The starting design is a 63-residue minibinder that sits against a DUF448 domain-containing protein from Corynebacterium, using its first two helices and the loop between them.

Target sequence: MRTCIATRQVLPEKVLLRCVASHRPDGTVVILPDPRRRSPGRGAWISPTVDAWETAVSRRAFSRALRVPADADPGPVRDYIGHIGRDHPRQAERTEH

Starting design: PIPMNPDQEDDMLLYKAQLEAGDLEDLRAEDYKEAIRLFTDQGEIELAELAQRKYNEWLARNQ

Predicted structure:
Amino acid sequence: MRTCIATRQVLPEKVLLRCVASHRPDGTVVILPDPRRRSPGRGAWISPTVDAWETAVSRRAFSRALRVPADADPGPVRDYIGHIGRDHPRQAERTEH
Amino acid sequence: PIPMNPDQEDDMLLYKAQLEAGDLEDLRAEDYKEAIRLFTDQGEIELAELAQRKYNEWLARNQ
């Protein structure tokens, strides 16, 4: 069970998206989706919906949960959520395990 | 109670959910210390005690 940073709901890991911080060589920080849960270090868990993403962004929850600067870019997570929503049932089946 | 900014309030509510659910894998010493401080400042005595108990368990595992 994991806690969604946007809704604070406690849900099974299989229905949440793990996110991690990535420090770029140019000194910028991005927040990346980690759907395979293979990235080491601190994670933040979020419901994979646009509404949850928008809530987390409005409260700066990604940056605080991952302990990174407030200007860290959460865009890659939004892009991933959009892609799994537009993709076909193959993607949906993979998120059910 | 000591005034909190919205970010601290959001953090406190997330800590509350994590601690009550036993979702502790991403919590480290600094997280427990911050949770205890936030709950104590807000007069949330039961939550501060819960956070302290979980922190003591974490310390025992990380000796």
């Amino acid at each position: 069970m994991r806690t969604c940073i946007a809704t604070r709901q406690v849900l099974p890991e299989k229905v949440l998206l793990r996110c991690v911080a990535s420090h770029r060589p140019d000194g910028t920080v991005v927040i990346l989706p980690d759907p395979r849960r293979r990235s080491p270090g601190r994670g933040a868990w979020i419901s994979p919906t646009v509404d949850a993403w928008e809530t987390a962004v409005s409260r700066r929850a990604f940056s605080r949960a991952l302990r990174v600067p407030a200007d860290a870019d959460p865009g890659p997570v939004r892009d991933y959520i959009g892609h799994i929503g537009r993709d076909h049932p193959r993607q949906a089946e993979r998120t059910e395990h | 109670p000591i005034p909190m900014n919205p970010d601290q309030e959001d953090d406190m509510l997330l800590y509350k959910a994590q601690l009550e659910a036993g979702d502790l894998e991403d919590l480290r010493a600094e997280d427990y210390k911050e949770a205890i401080r936030l709950f104590t400042d807000q007069g949330e005595i039961e939550l501060a005690e819960l956070a302290q108990r979980k922190y003591n368990e974490w310390l025992a595992r990380n000796q």

The site is rich in arginine, and the binder meets it with acidic side chains. On helix 1, D7, D10 and D11 form salt bridges within a cluster made of target R8, R59, R60 and R64, while L13, L14, Q18 and A21 cover the stretch from target T3 to V10. In the binder's loop, D23 and E25 pair with target R2, and D26 nestles against target R42, G43 and W45. Helix 2 brings E30, D31 and E34 to target R67, with E30 and D31 also reaching target R42.

All structures and binding outcomes here are computed, not measured in the lab. Each design modifies the working design, meaning the best one so far.

## Design 1: D7I

Owing to D7I, the complex is predicted to weaken. On helix 1, D7 forms salt bridges with target R60 and R64 and rests against the latter. Isoleucine has no charge to offer these arginines and finds no lasting partner. Binder D10 also loses its bridge to target R64, and although binder E34 gains one, that apparently does not compensate. The starting design remains the working design.

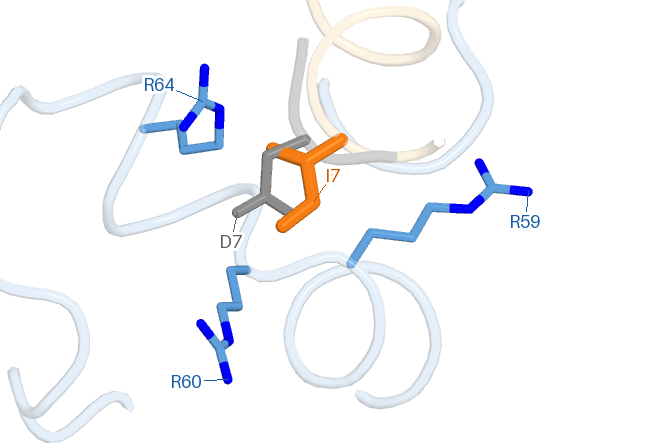
D7I near target R59, R60 and R64, with the old side chain in gray, the new one in orange and target residues in blue. Throughout, dashed lines are the polar contacts of just the one model drawn; only those that persist from model to model count as bonds in the text.

## Design 2: D26N and E30A

Judged against the working design, the variant with D26N and E30A has a far looser predicted hold. In the loop, D26 hydrogen-bonds with target R42, G43 and W45, while E30 on helix 2 bridges to target R42 and R67. Asparagine keeps roughly the shape of aspartate, but both changes remove negative charge facing a positive surface. The variant cannot be placed reliably on the target, and neither change can be blamed alone. Both are dropped.

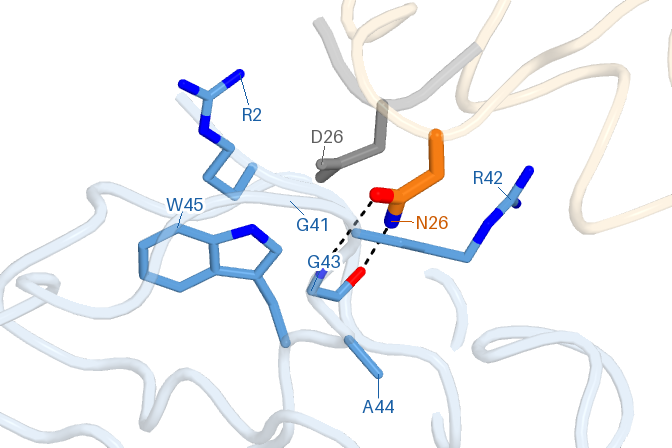
D26N beside target R2, R42, G43 and W45.

## Design 3: A21S and D23I

The bottom line on A21S with D23I is much poorer predicted binding. A21 on helix 1 makes a small nonpolar contact with target V10. D23 in the loop pairs with target R2 and hydrogen-bonds to both the backbone and side chain of target T3. Isoleucine's side chain can make none of those polar bonds, and serine may suit a valine neighbor less well. With no dependable bound structure, these remain inferences. Neither change is kept.

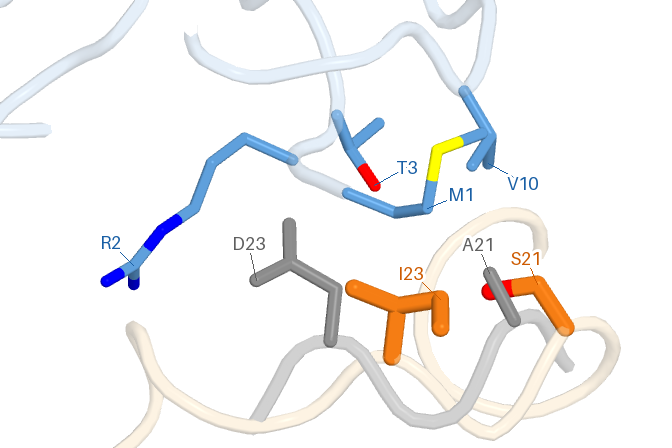
D23I and A21S with target M1, R2, T3 and V10.

## Design 4: D10P and D31E

Due to D10P and D31E, the modelled interaction is severely undermined. Binder D10 normally bridges to target R8, R59 and R64. Proline removes that charge and, lacking a backbone NH, may distort helix 1. On helix 2, D31E keeps the charge facing target R42 and R67 but lengthens the side chain. Proline is chemically the harsher change, yet the effects cannot be separated, and the binder's placement is uncertain. The working design stands.

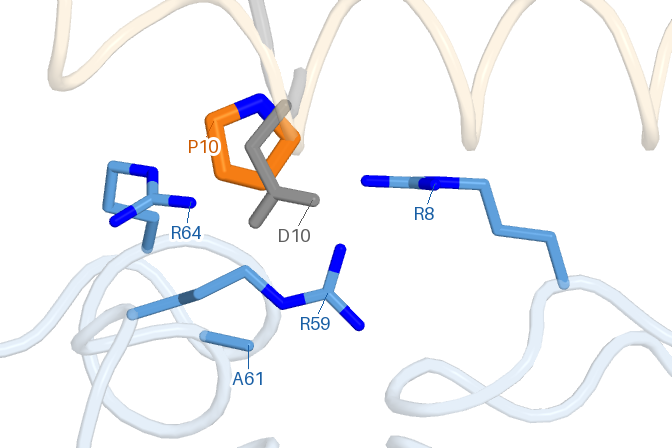
D10P, with the variant laid onto the earlier design's pose, near target R8, R59, A61 and R64.

## Design 5: L13E

With L13E, the complex is predicted to stay about as stable as before. L13 on helix 1 lies against target R8, and glutamate does the same without forming a salt bridge there. Elsewhere, binder D26 gains a bridge to target R2, with no clear benefit. Placing an acid beside an arginine does not guarantee a gain, and leucine stays.

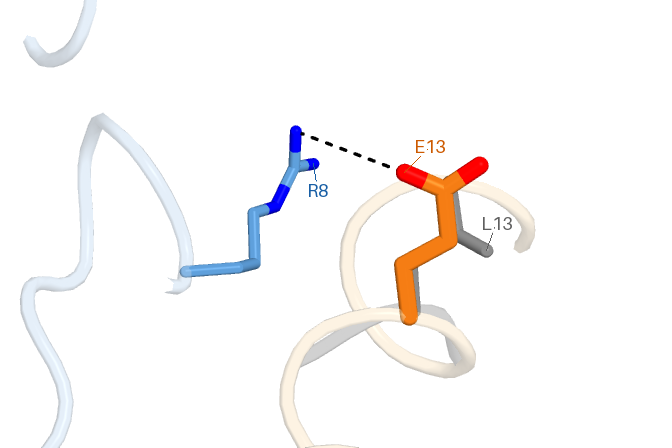
L13E next to target R8.

## Design 6: D7Y and L13Y

Compared with the working design, the variant with D7Y and L13Y is expected to grip far more loosely. Both tyrosines on helix 1 find partners: Y7 leans on target R59 and R60 and hydrogen-bonds to R60, while Y13 keeps the contact with target R8. The salt bridges of D7 are gone, however. Together with D7I, this suggests that position 7 needs its charge, although the bulk of Y13 may also contribute. The pair is discarded.

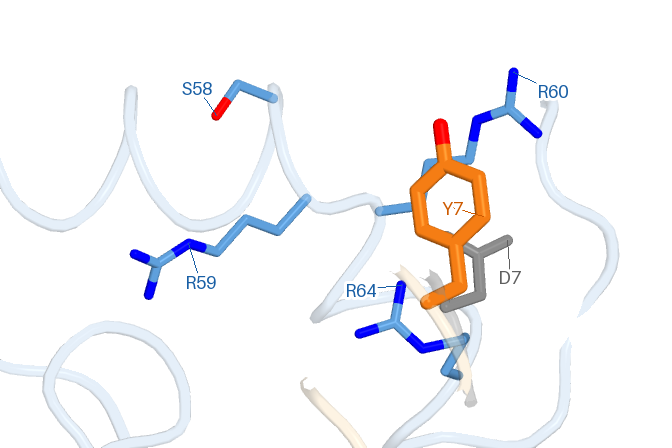
D7Y among target S58, R59, R60 and R64.

## Design 7: L19F

The upshot of L19F is improved predicted binding. Neither leucine nor phenylalanine at this helix 1 position makes sustained contact with the target. Elsewhere, binder D26 gains a salt bridge to target R2, binder D11 stops resting against target R64, and binder E30 loses its bridge to target R42.

These shifts do not explain the gain, especially as the same D26 bridge appears with L13E. The larger ring may instead help settle the binder's own fold. L19F is carried into the working design.

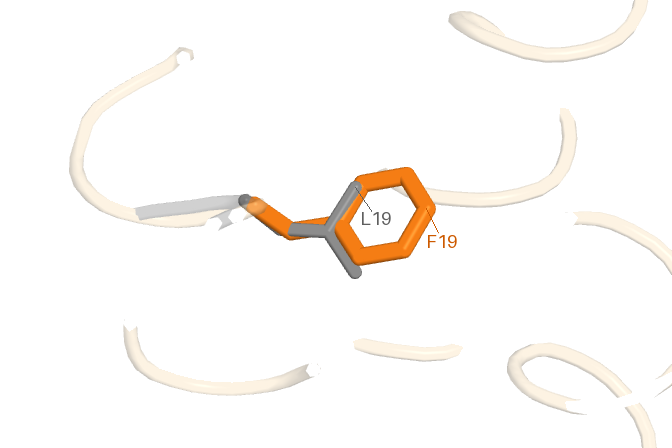
L19F, with no target residue close enough to be drawn.

## Design 8: Y15M

Due to Y15M, the computed interaction is greatly weakened. Y15 on helix 1 hydrogen-bonds to target R67, whereas methionine has no hydroxyl and only grazes it. Helix 2 also loosens around that arginine, losing the packing of E30 and the salt bridge of E34. At target R64, binder D11 takes over the packing from D7. The tyrosine plausibly holds target R67 where the helix 2 acids can reach it, and it is retained.

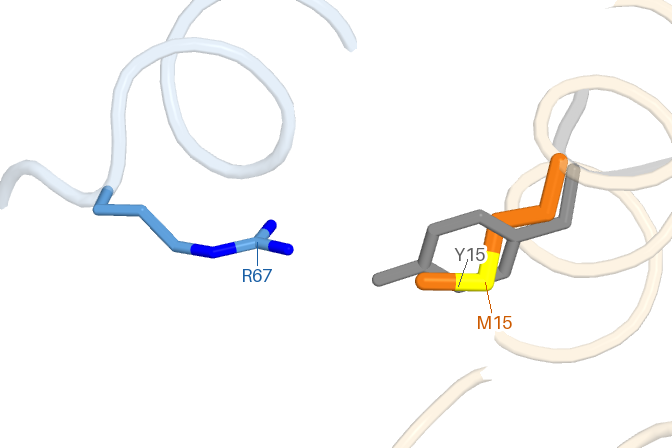
Y15M beside target R67.

## Design 9: D10L and L14K

Owing to D10L and L14K, the complex is expected to weaken sharply. These helix 1 changes put a nonpolar side chain where D10 pairs with target R8, R59 and R64, and a positive one where L14 lies against target T3 and I5. Each looks mismatched to its surroundings, but no trustworthy bound arrangement emerges, and their shares of the loss are unknown. Neither goes forward.

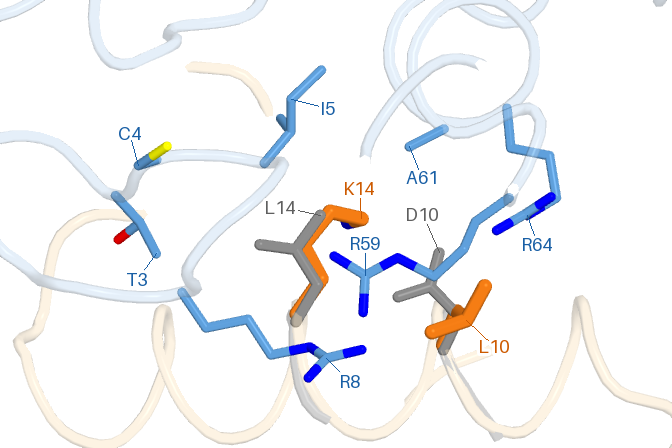
D10L and L14K, with the variant laid onto the earlier design's pose, near target T3, I5, R8, R59 and R64.

## Design 10: L14F and E34A

Judged against the working design, L14F with E34A gives a much looser modelled hold. On helix 1, F14 keeps the contacts with target T3 and I5 and extends to target R8. On helix 2, A34 merely brushes target R67, where glutamate forms a salt bridge. Binder E30 regains its bridge to target R42. The ring may fit awkwardly, the lost charge may matter, or both; added contacts need not mean a better interface. Both changes are dropped.

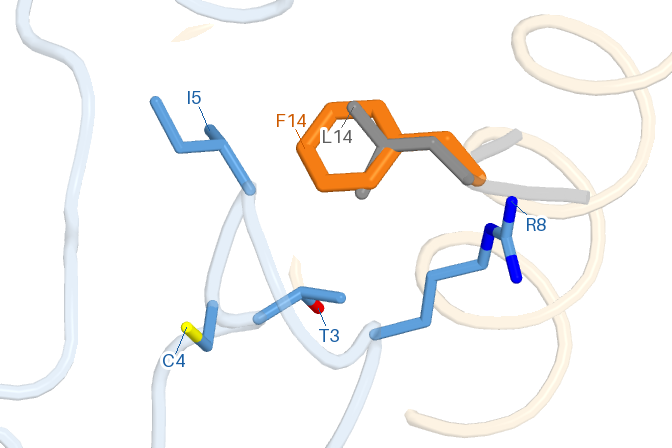
L14F against target T3, C4, I5 and R8.

## Design 11: D10W and E25W

The bottom line on D10W with E25W is far poorer predicted binding. D10 on helix 1 serves the target's arginine cluster, and E25 in the loop pairs with target R2. Tryptophan can stack against arginine, but it is bulky and cannot form a salt bridge, which may be why the variant finds no convincing placement. The working design keeps both acids.

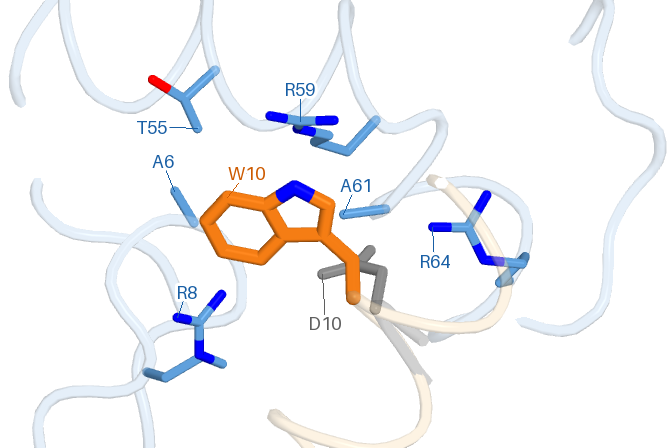
D10W near target R8, R59, A61 and R64.

## Design 12: A17L and D31Q

Due to A17L and D31Q, the predicted interaction is badly undermined. A17 on helix 1 only skims target T3, R8 and V10, while D31 on helix 2 bridges to target R42 and R67. The variant sits differently on the target: L17 meets target D79 and Y80, and Q31 has no stable partner. Leucine may be too large for the original fit, or the neutral amide may release helix 2. Neither change is adopted.

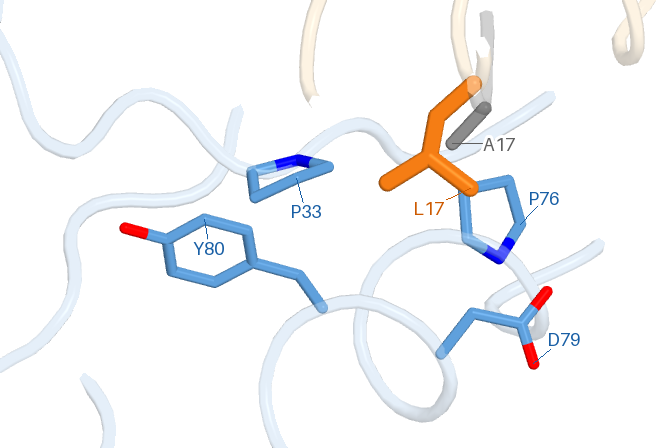
A17L, with the old binder laid onto the new pose, near target P33, P76, D79 and Y80.

## Design 13: E25M and E30R

Owing to E25M and E30R, the modelled complex weakens greatly. Methionine removes the loop charge that pairs with target R2. On helix 2, arginine replaces a glutamate lying against target R67, which probably introduces repulsion. The bound structure is too uncertain to confirm either explanation, and the pair is set aside.

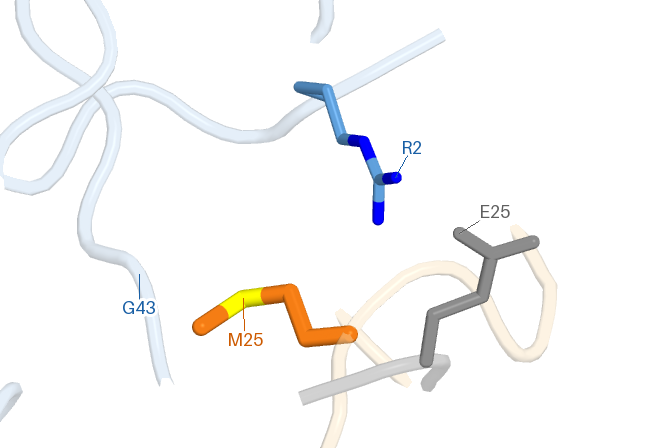
E25M, with the variant laid onto the earlier design's pose, beside target R2 and G43.

## Design 14: I2K and M12Y

Judged against the working design, the variant with I2K and M12Y has a firmer predicted hold. Position 2 lies in the binder's N-terminal loop and position 12 on helix 1, and neither engages the target steadily before or after. Binder E34 loses its salt bridge to target R67, so the contacts do not account for the improvement. An indirect effect on the fold is possible, though neither change can be credited alone. Both join L19F in the working design.

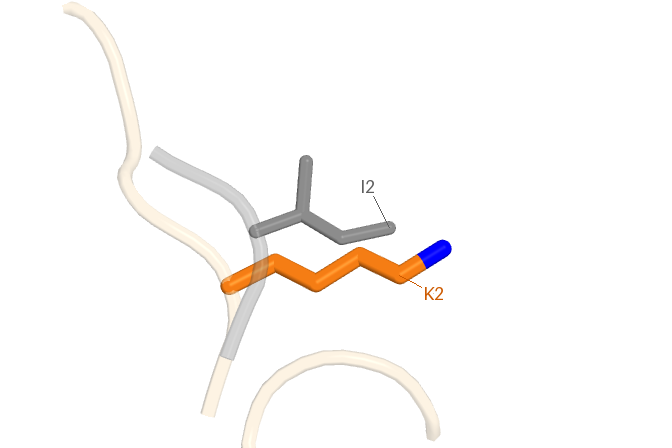
I2K, with no target residue near enough to be shown.

## Design 15: D26Y

The net result of D26Y is much poorer predicted binding. In the loop, D26 fits closely against target G43, hydrogen-bonding to that residue's backbone and to target W45, while its own backbone bonds to target R42. A large neutral ring probably cannot reproduce this compact polar fit, and the binder no longer has a well-defined position. Aspartate stays.

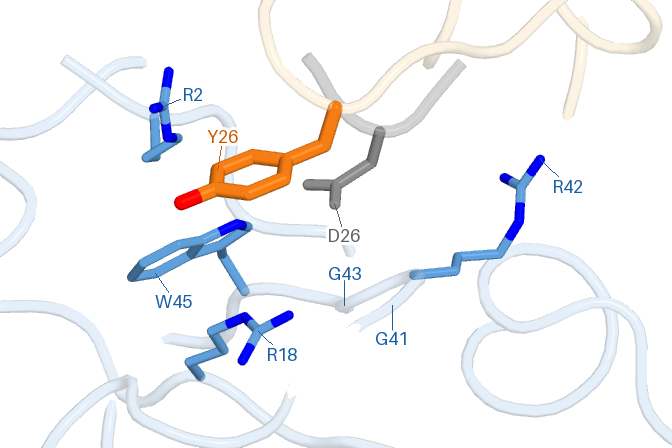
D26Y among target R2, R18, R42, G43 and W45.

## Design 16: Y15Q and E25Y

Due to Y15Q and E25Y, the interaction is expected to be strongly undermined. On helix 1, Q15 loses the hydrogen bond to target R67. In the loop, Y25 still lies against target R2 but cannot form a salt bridge. Packing shifts too: at target R64 it passes from binder D7 and D10 to D11, binder L14 leaves target T3, and binder D26 settles against target R42. The loss agrees with Y15M, although E25Y may share the blame. Neither is kept.

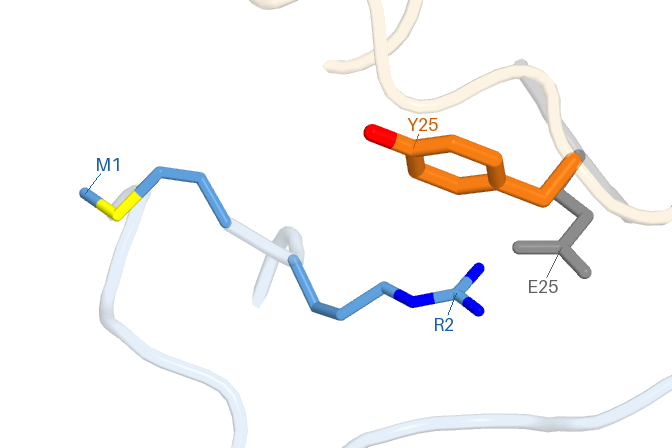
E25Y beside target M1 and R2.

## What this target wants from a binder

The best design overall is design 14, which carries I2K, M12Y and L19F. It is predicted to bind far better than the starting design, and its interface is modelled with confidence.

Final design: PKPMNPDQEDDYLLYKAQFEAGDLEDLRAEDYKEAIRLFTDQGEIELAELAQRKYNEWLARNQ

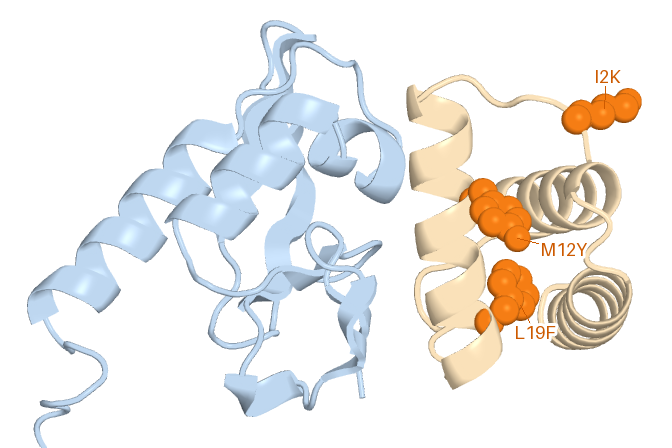
The whole final complex, with the target in pale blue, the binder in pale orange and the I2K, M12Y and L19F side chains as orange spheres.

The predictions favor an acidic binder face matched to the target's arginines: D7, D10 and D11 at the cluster around target R64, D23 and E25 at target R2, and E30 and D31 at target R67, with D31 also reaching target R42. Single changes give the clearest support to an acid at binder position 7, a hydrogen-bonding tyrosine at 15 and a compact aspartate at 26. Support for D10, D23, E25, E30 and D31, for leucine at 14, and for alanines at 17 and 21 comes from paired changes and is less direct. D11 is untested, and position 13 accepts either leucine or glutamate.

The predictions disfavor trading the interface acids for nonpolar, aromatic or positive side chains, and they suggest caution with proline in helix 1 or extra bulk against the stretch from target T3 to V10. They favor preserving the residues that meet the target and exploring those away from it, where F19 and the pairing of K2 with Y12 improve computed binding for reasons the contacts leave open.